User: The target is a MalT-like TPR region domain-containing protein from Thermogemmatispora tikiterensis.

Target sequence: MIAAARTTLEEAFAIRIPERTYYNTKAAAFLSLGWPREAMEILTALMDLPGDEVMTRQHAYSHYLWAQAYADLRLSEAAVPSAQVAAVKMKQIKSRLHLCRLRGLHAQLSQLDGSNLEVIRFGVLLQSEGRSR

Starting nanobody, numbered sequentially: EVQLVESGGGLVQPGGSLRLSCTTSTSHFDIYTMGWYRQAPGKQRELVASITPKGSTYYADSMKGRFTISRDNARNTVFLEMNNLTTEDTAVYYCNAALMGASGPAAQYWGQGTQVTVSS

Predicted structure:
């Protein structure tokens, strides 16, 4: 009972006590330090939280951080699907800050793989959202 | 593009066992959660088991205790060990690779499926 209860509590605290905002902030800090693999480990802990379908600013930011981590690893094929999810969610919540982040990400992906049709389509999506400056 | 190749399906008697394998074409196996799904005739495709790059597993309740998912990251391969099979386990089994941090059809890759038939 005690060992099983301790394990369950440790799992619950690891998942539930740190909020998505805390983990997103930590992952963003690791990305700014040039540690994308470490950022991905932090972001993986968020995958156990409820509601990938929940349309919040923090869920949209998590998808952006995944895309940024993939882009920093030079994995454009992985970065684009994550960036597209982030862009769709951010359009629904109309966040100007996240739009700025996505434009920076698009510029980075264009340098990596600018002729990729999905990178181009991501840029077109951002142009329609960028009219609300 | 990730290609997935399943093997190990076939005909087996009730109470028997099978081991399914799925090998992927990606050089980045460590960014995919791997899974096995199944679809019986006239039924919707259902998740059987999944396993994250770090080895965390999930099982649908009806498979728990009988099926074991595992992965070999060095060989880009995921396995499903199926024990104590019944006729209700007859289905096409599909391998799935789901990109972490994304969702929707562009973030997933599917194998062609392998038939498992359990008949007396």
């Amino acid at each position: 009972m005690i060992a099983a209860a301790r394990t369950t509590l440790e799992e619950a605290f690891a998942i539930r006590i740190p909020e998505r905002t805390y983990y997103n902030t930590k992952a963003a800090a690791f990305l700014s330090l040039g540690w994308p693999r470490e950022a991905m480990e932090i972001l993986t802990a968020l995958m156990d939280l409820p509601g990938d379908e929940v349309m919040t600013r923090q869920h949209a930011y998590s998808h952006y951080l995944w895309a940024q981590a993939y882009a920093d690893l030079r994995l454009s094929e992985a970065a684009v699907p994550s960036a597209q999810v982030a862009a769709v969610k951010m359009k629904q919540i109309k966040s100007r800050l996240h739009l700025c982040r996505l434009r920076g990400l698009h510029a980075q992906l264009s340098q990596l793989d600018g002729s990729n049709l999905e990178v181009i389509r991501f840029g077109v999506l951002l142009q329609s959202e960028g009219r609300s400056r | 593009e990730v290609q997935l190749v399943e093997s190990g399906g076939g005909l087996v008697q009730p109470g028997g066992s099978l081991r399914l394998s799925c090998t992927t074409s990606t050089s980045h196996f460590d960014i995919y959660t791997m899974g096995w799904y199944r679809q019986a005739p006239g039924k919707q495709r259902e998740l059987v088991a999944s396993i994250t790059p770090k080895g965390s597993t999930y099982y649908a309740d009806s498979m728990k205790g009988r099926f074991t998912i595992s992965r070999d990251n060095a060989r880009n391969t995921v396995f499903l060990e199926m024990n104590n099979l019944t006729t209700e386990d007859t289905a096409v089994y599909y391998c799935n690779a789901a990109l972490m941090g994304a969702s929707g059809p562009a973030a997933q890759y599917w194998g062609q499926g392998t038939q498992v038939t359990v008949s007396s």

Expert: Every structure and binding outcome here is a computational prediction, not a measurement.

User: If the nanobody takes Met100 to His and Ser103 to Ile, what happens to binding?

Expert: Predicted binding stays about the same, so the starting design remains the reference. His100 keeps the backbone hydrogen bond to target Tyr70 and the contact with Met47, but trades Trp66 for Thr44. Ile103 rests against target Pro81, where serine only grazed Val85. The pose shifts, and gains and losses may cancel.

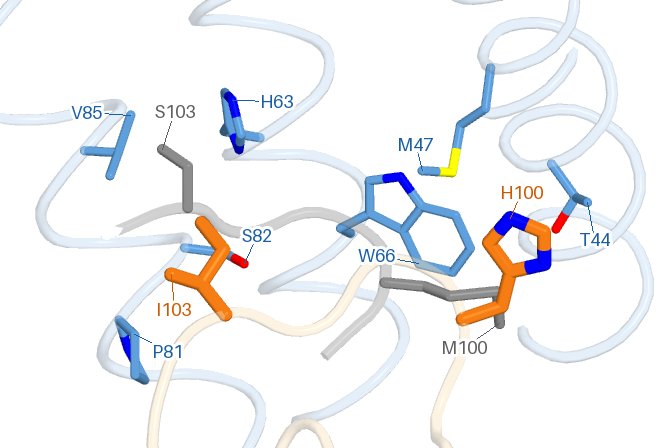
Met100 to His and Ser103 to Ile near target Thr44, Met47 and Pro81, with old side chains gray, new ones orange and target residues blue. Dashes in these pictures mark polar contacts in a single prediction; the text follows the consensus of the predictions, so the two can differ.

User: Does Ile31 to Arg with Leu99 to Ala sacrifice binding strength?

Expert: Yes, the predicted loss is large, and no reliable pose emerges. In the reference, both residues touch target Tyr70, and Leu99 also reaches Ala78 and Pro81. Adding a charge and shortening the leucine may each disrupt this hydrophobic packing.

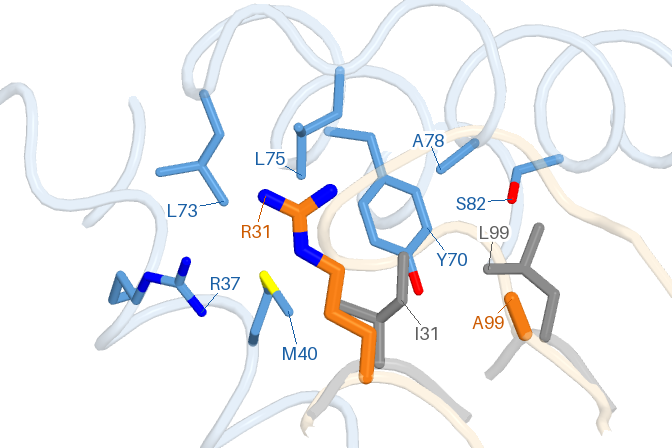
Ile31 to Arg and Leu99 to Ala, overlaid on the reference pose near target Tyr70 and Ala78.

User: Where does His28 to Arg with Ile31 to Val stand relative to the reference?

Expert: Far behind in the prediction, with no dependable pose. His28 lay against target Leu75 and Ile31 against Tyr70. Arginine might be repelled by nearby target Arg37, and valine offers less packing surface, but their effects can't be separated.

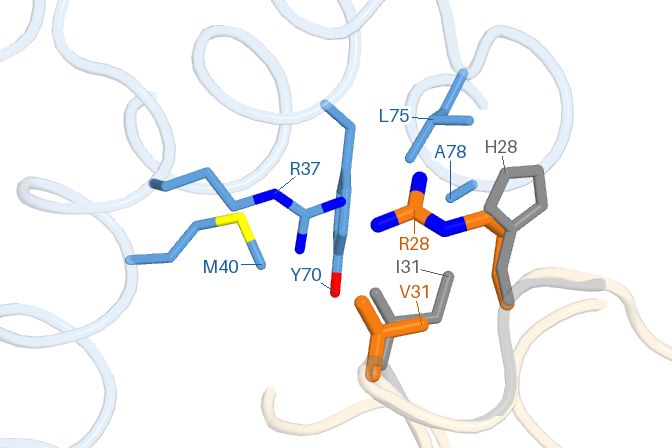
His28 to Arg and Ile31 to Val, overlaid on the reference pose near target Arg37, Tyr70 and Leu75.

User: Is Tyr58 to Asn with Ser103 to Asp a stronger or weaker binder?

Expert: Stronger, by prediction, and it becomes the reference. Position 58 has no stable target contact either way. Asp103 hydrogen-bonds to and nestles against target His59 and His63, where serine contributed little, and binder Ala102 gains contact with target Ser62. A carboxylate suits histidine donors, though Asn58 may also contribute indirectly.

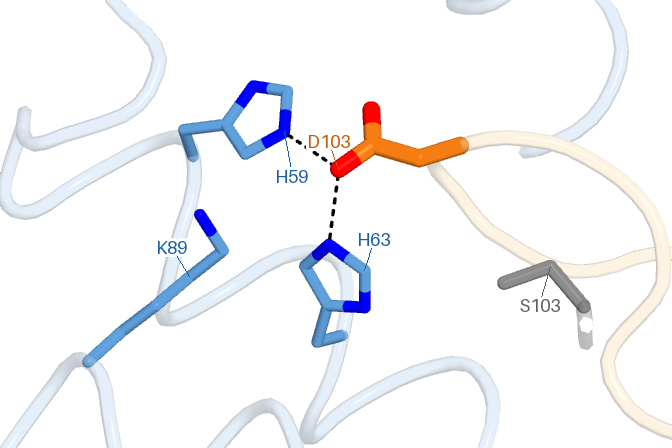
Ser103 to Asp beside target His59 and His63, with the earlier binder overlaid on the new pose.

User: Is Gly101 to Tyr with Asp103 to Asn likely to strengthen binding?

Expert: No, it is predicted to weaken it. Tyr101 contacts target His63, Trp66 and Val85, far more than glycine did, but Asn103 loses both histidine hydrogen bonds. Binder Ile31 also leaves target Arg37 and Met40, which it touches in the reference. The lost charge or the added bulk could be responsible.

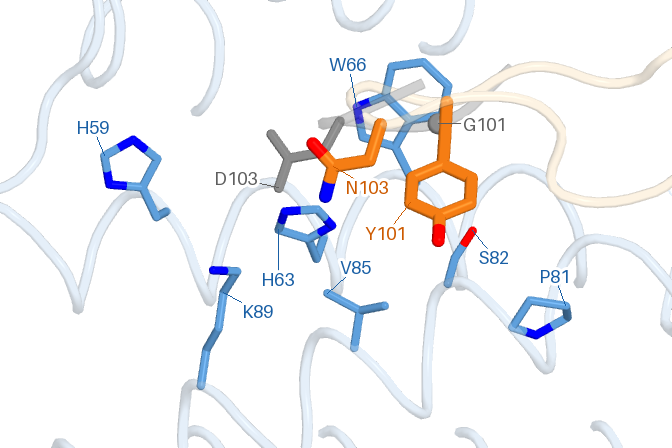
Gly101 to Tyr and Asp103 to Asn near target His59, His63, Trp66 and Val85.

User: What happens to binding with His28 to Asn and Ala106 to Leu?

Expert: Predicted binding increases, making this the reference. Asn28 exchanges contact with target Leu75 for a hydrogen bond to Arg37. Ala106 reached only target Ala78, while leucine spans Tyr70, Ala78, Pro81 and Ser82, plausibly filling a largely hydrophobic patch. Either mutation or both could drive the gain.

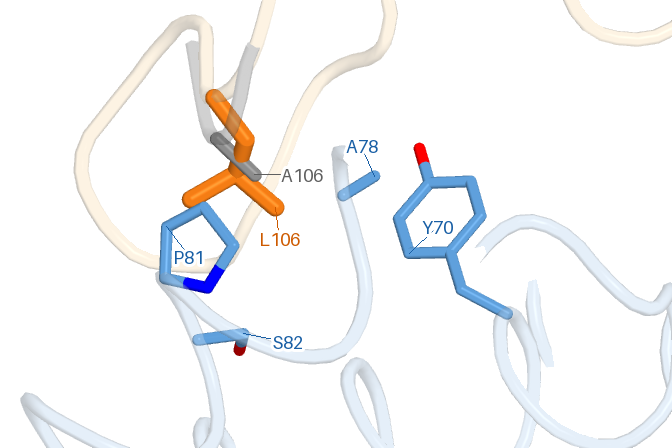
Ala106 to Leu among target Tyr70, Ala78, Pro81 and Ser82.

User: Does Lys54 to Val with Leu99 to Gly cost binding strength?

Expert: Yes, a great deal in the prediction. Val54 still touches target Glu41 but cannot form lysine's salt bridge. Gly99 gives up leucine's packing against target Tyr70 and Ala78. The pose shifts and binder Leu106 loses those same partners, suggesting that the leucines work together.

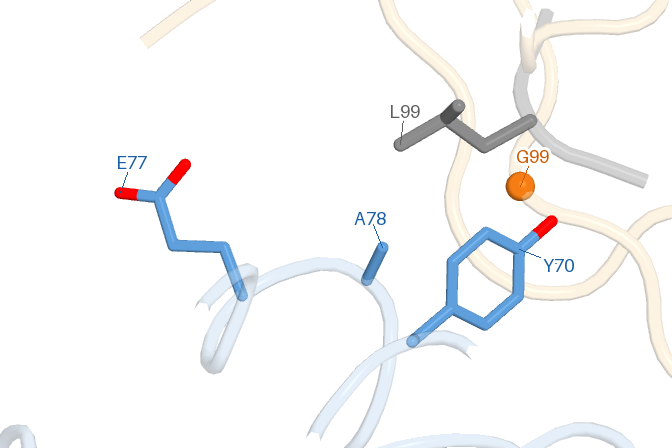
Leu99 to Gly near target Tyr70 and Ala78.

User: How does Ile31 to Asp with Ala102 to Asp compare with the reference?

Expert: It is predicted to fall far behind, without a credible pose. Ile31 sat against target Arg37 and Met40, and Ala102 against Ser62 and His63. Burying carboxylates in such close contacts is probably costly, even beside arginine or histidine.

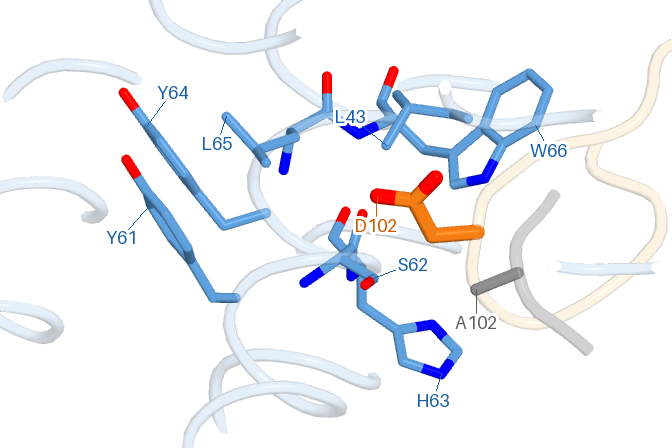
Ala102 to Asp, overlaid on the reference pose near target Ser62, His63 and Trp66.

User: Is Asn28 to Ile with Asp30 to Tyr stronger or weaker?

Expert: Much weaker, as modelled. Ile28 touches target Leu75 instead of hydrogen-bonding to Arg37. Tyr30 packs against and hydrogen-bonds to that arginine, but the salt bridge is gone, so charge pairing may matter here. Binder Leu106 also loses target Pro81 and Ser82.

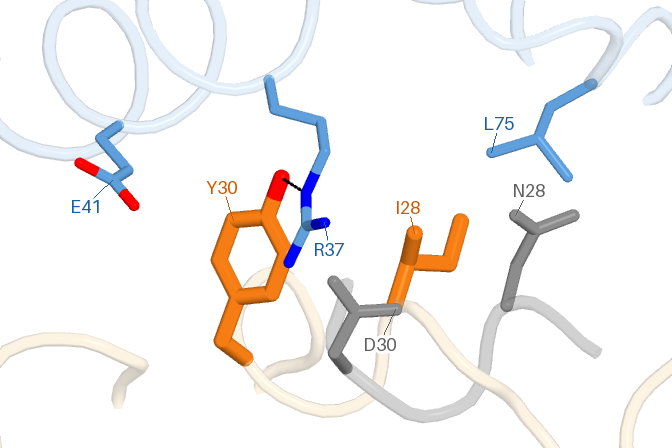
Asn28 to Ile and Asp30 to Tyr near target Arg37 and Leu75.

User: Is Asn28 to Leu with Leu106 to Ala likely to improve binding?

Expert: No, predicted binding drops sharply. Leu28 touches target Glu77 and forfeits the Arg37 hydrogen bond, while Ala106 only brushes target Pro81, vacating leucine's patch. Binder Tyr109 also loses its hydrogen bond to target Glu77.

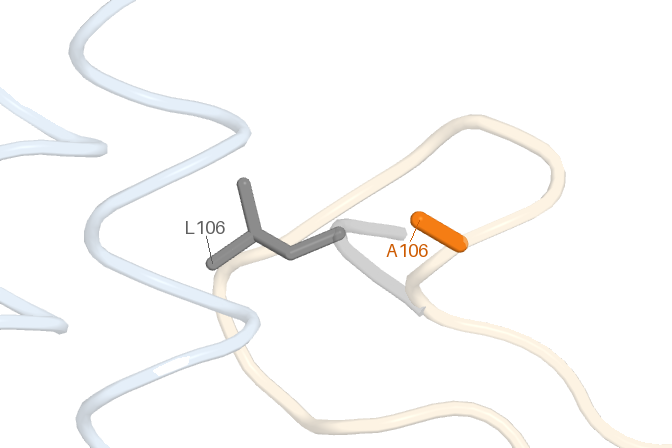
Leu106 to Ala, with the earlier binder overlaid on the new pose and no target residue close enough to draw.

User: What do Ile31 to Glu and Lys54 to His do to binding?

Expert: Predicted binding decreases greatly, and the pose is uncertain. Glutamate puts a charge where isoleucine met target Arg37 and Met40. Histidine, shorter and mostly neutral, probably cannot replace lysine's salt bridge to target Glu41.

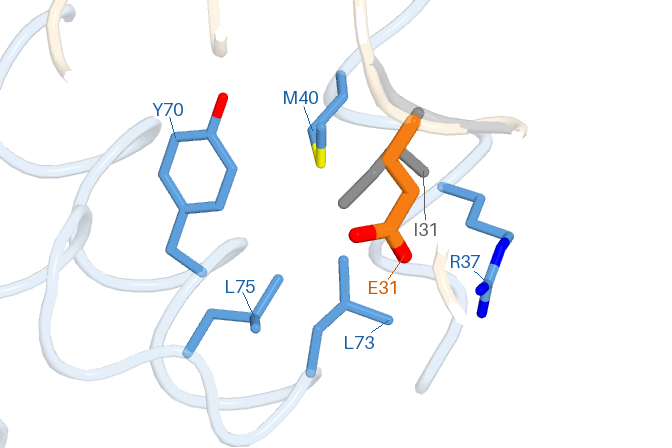
Ile31 to Glu, overlaid on the reference pose near target Arg37 and Met40.

User: Does Gly101 to Met with Ala102 to Gln give up binding strength?

Expert: Yes, the computed loss is large. Met101 adds packing against target His63, Trp66, Ser82 and Val85. Gln102 leaves target Ser62 and His63 for Met47, Trp66 and a hydrogen bond to Arg20. However, binder Asp103 loses its hydrogen bond to target His59, suggesting that the extra bulk displaces the CDR3 loop.

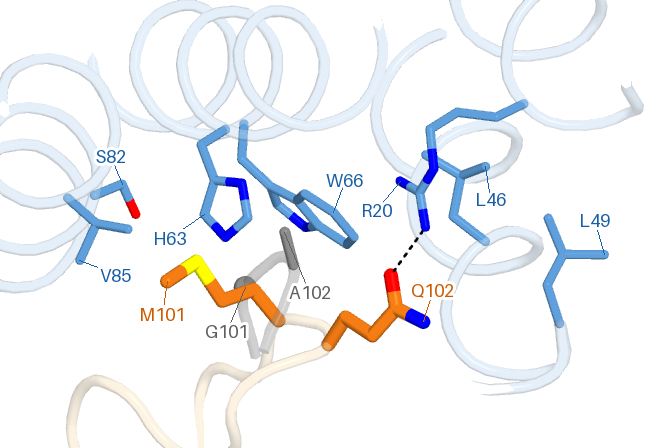
Gly101 to Met and Ala102 to Gln near target Arg20, His63, Trp66 and Val85.

User: Where does Gly101 to Ser with Ala102 to Thr stand?

Expert: Far behind the reference, by prediction. Ser101 leans on target Trp66, and Thr102 hydrogen-bonds to it, abandoning alanine's contacts with target Ser62 and His63. These modest changes don't readily explain so large a drop, though the loop may need glycine's flexibility.

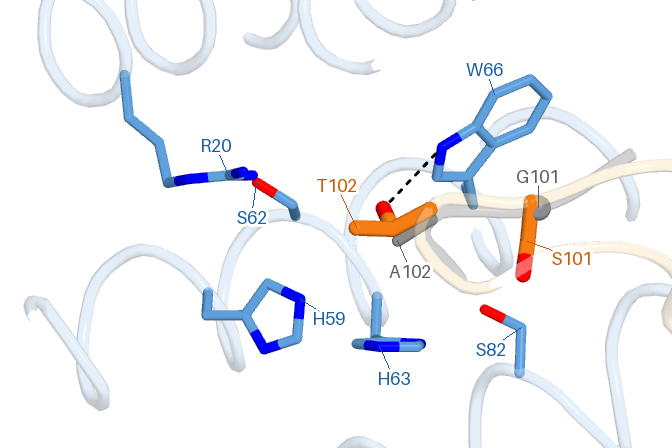
Gly101 to Ser and Ala102 to Thr near target Ser62, His63 and Trp66.

User: Is Gly101 to Ser with Leu106 to Tyr stronger or weaker?

Expert: It is predicted to be much weaker. Ser101, like glycine, only skims the target. Tyr106 keeps target Pro81 but loses Tyr70, Ala78 and Ser82, perhaps because its ring fits poorly. The hydrogen bond from binder Tyr109 to target Glu77 also disappears.

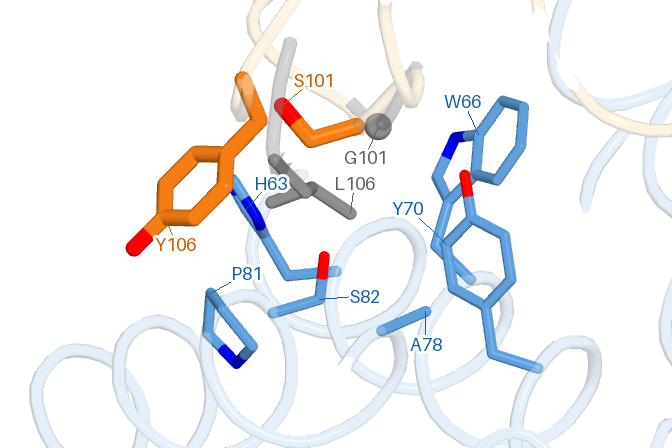
Gly101 to Ser and Leu106 to Tyr near target Trp66, Tyr70, Ala78 and Pro81.

User: Is Leu99 to Asn with Leu106 to Trp likely to strengthen binding?

Expert: No, it is expected to weaken it greatly. Polar Asn99 loses target Ala78 and hardly reaches Tyr70, while Trp106, possibly too bulky for leucine's site, holds no lasting contact. The pose shifts, and binder Tyr109 loses its hydrogen bond to target Glu77.

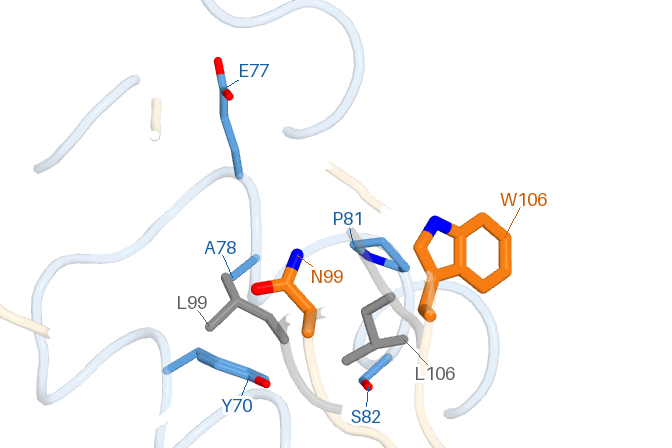
Leu99 to Asn and Leu106 to Trp near target Tyr70, Ala78 and Pro81.

User: Which design is best overall?

Expert: The one carrying His28 to Asn, Tyr58 to Asn, Ser103 to Asp and Ala106 to Leu. It is predicted to bind far better than the start, with moderate confidence in its interface.

Its sequence: EVQLVESGGGLVQPGGSLRLSCTTSTSNFDIYTMGWYRQAPGKQRELVASITPKGSTNYADSMKGRFTISRDNARNTVFLEMNNLTTEDTAVYYCNAALMGADGPLAQYWGQGTQVTVSS

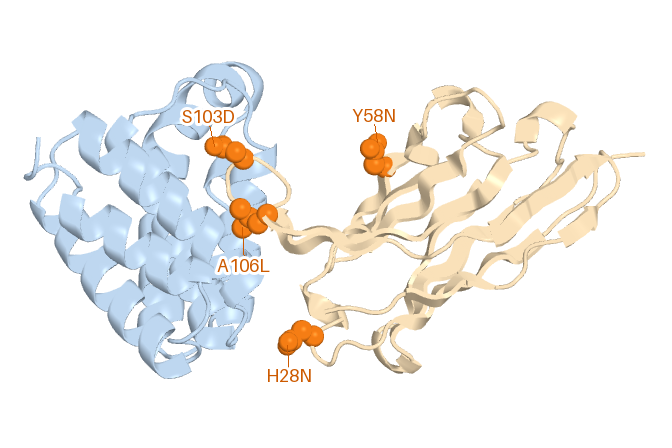
The final complex, with the target pale blue, the nanobody pale orange and the mutated side chains as orange spheres.

User: What does this target want from a binder?

Expert: The predictions favor medium-sized hydrophobic side chains, binder Leu99 and Leu106, on the patch around target Tyr70 and Ala78, and binder Ile31 against target Arg37 and Met40. Polar partners surround this packing: binder Asn28 and Asp30 for target Arg37, Lys54 for target Glu41, Asp103 for target His59 and His63, and Tyr109 for target Glu77. Binder position 100 bonds to target Tyr70 through its backbone, while positions 101 and 102 appear best left as glycine and alanine.

Because mutations come in pairs, individual preferences remain inferences. Still, the predictions argue against replacing Ile31, shrinking either leucine, putting an aromatic ring at 106, removing the charges at 30, 54 or 103, or enlarging 101 and 102 to gain contacts.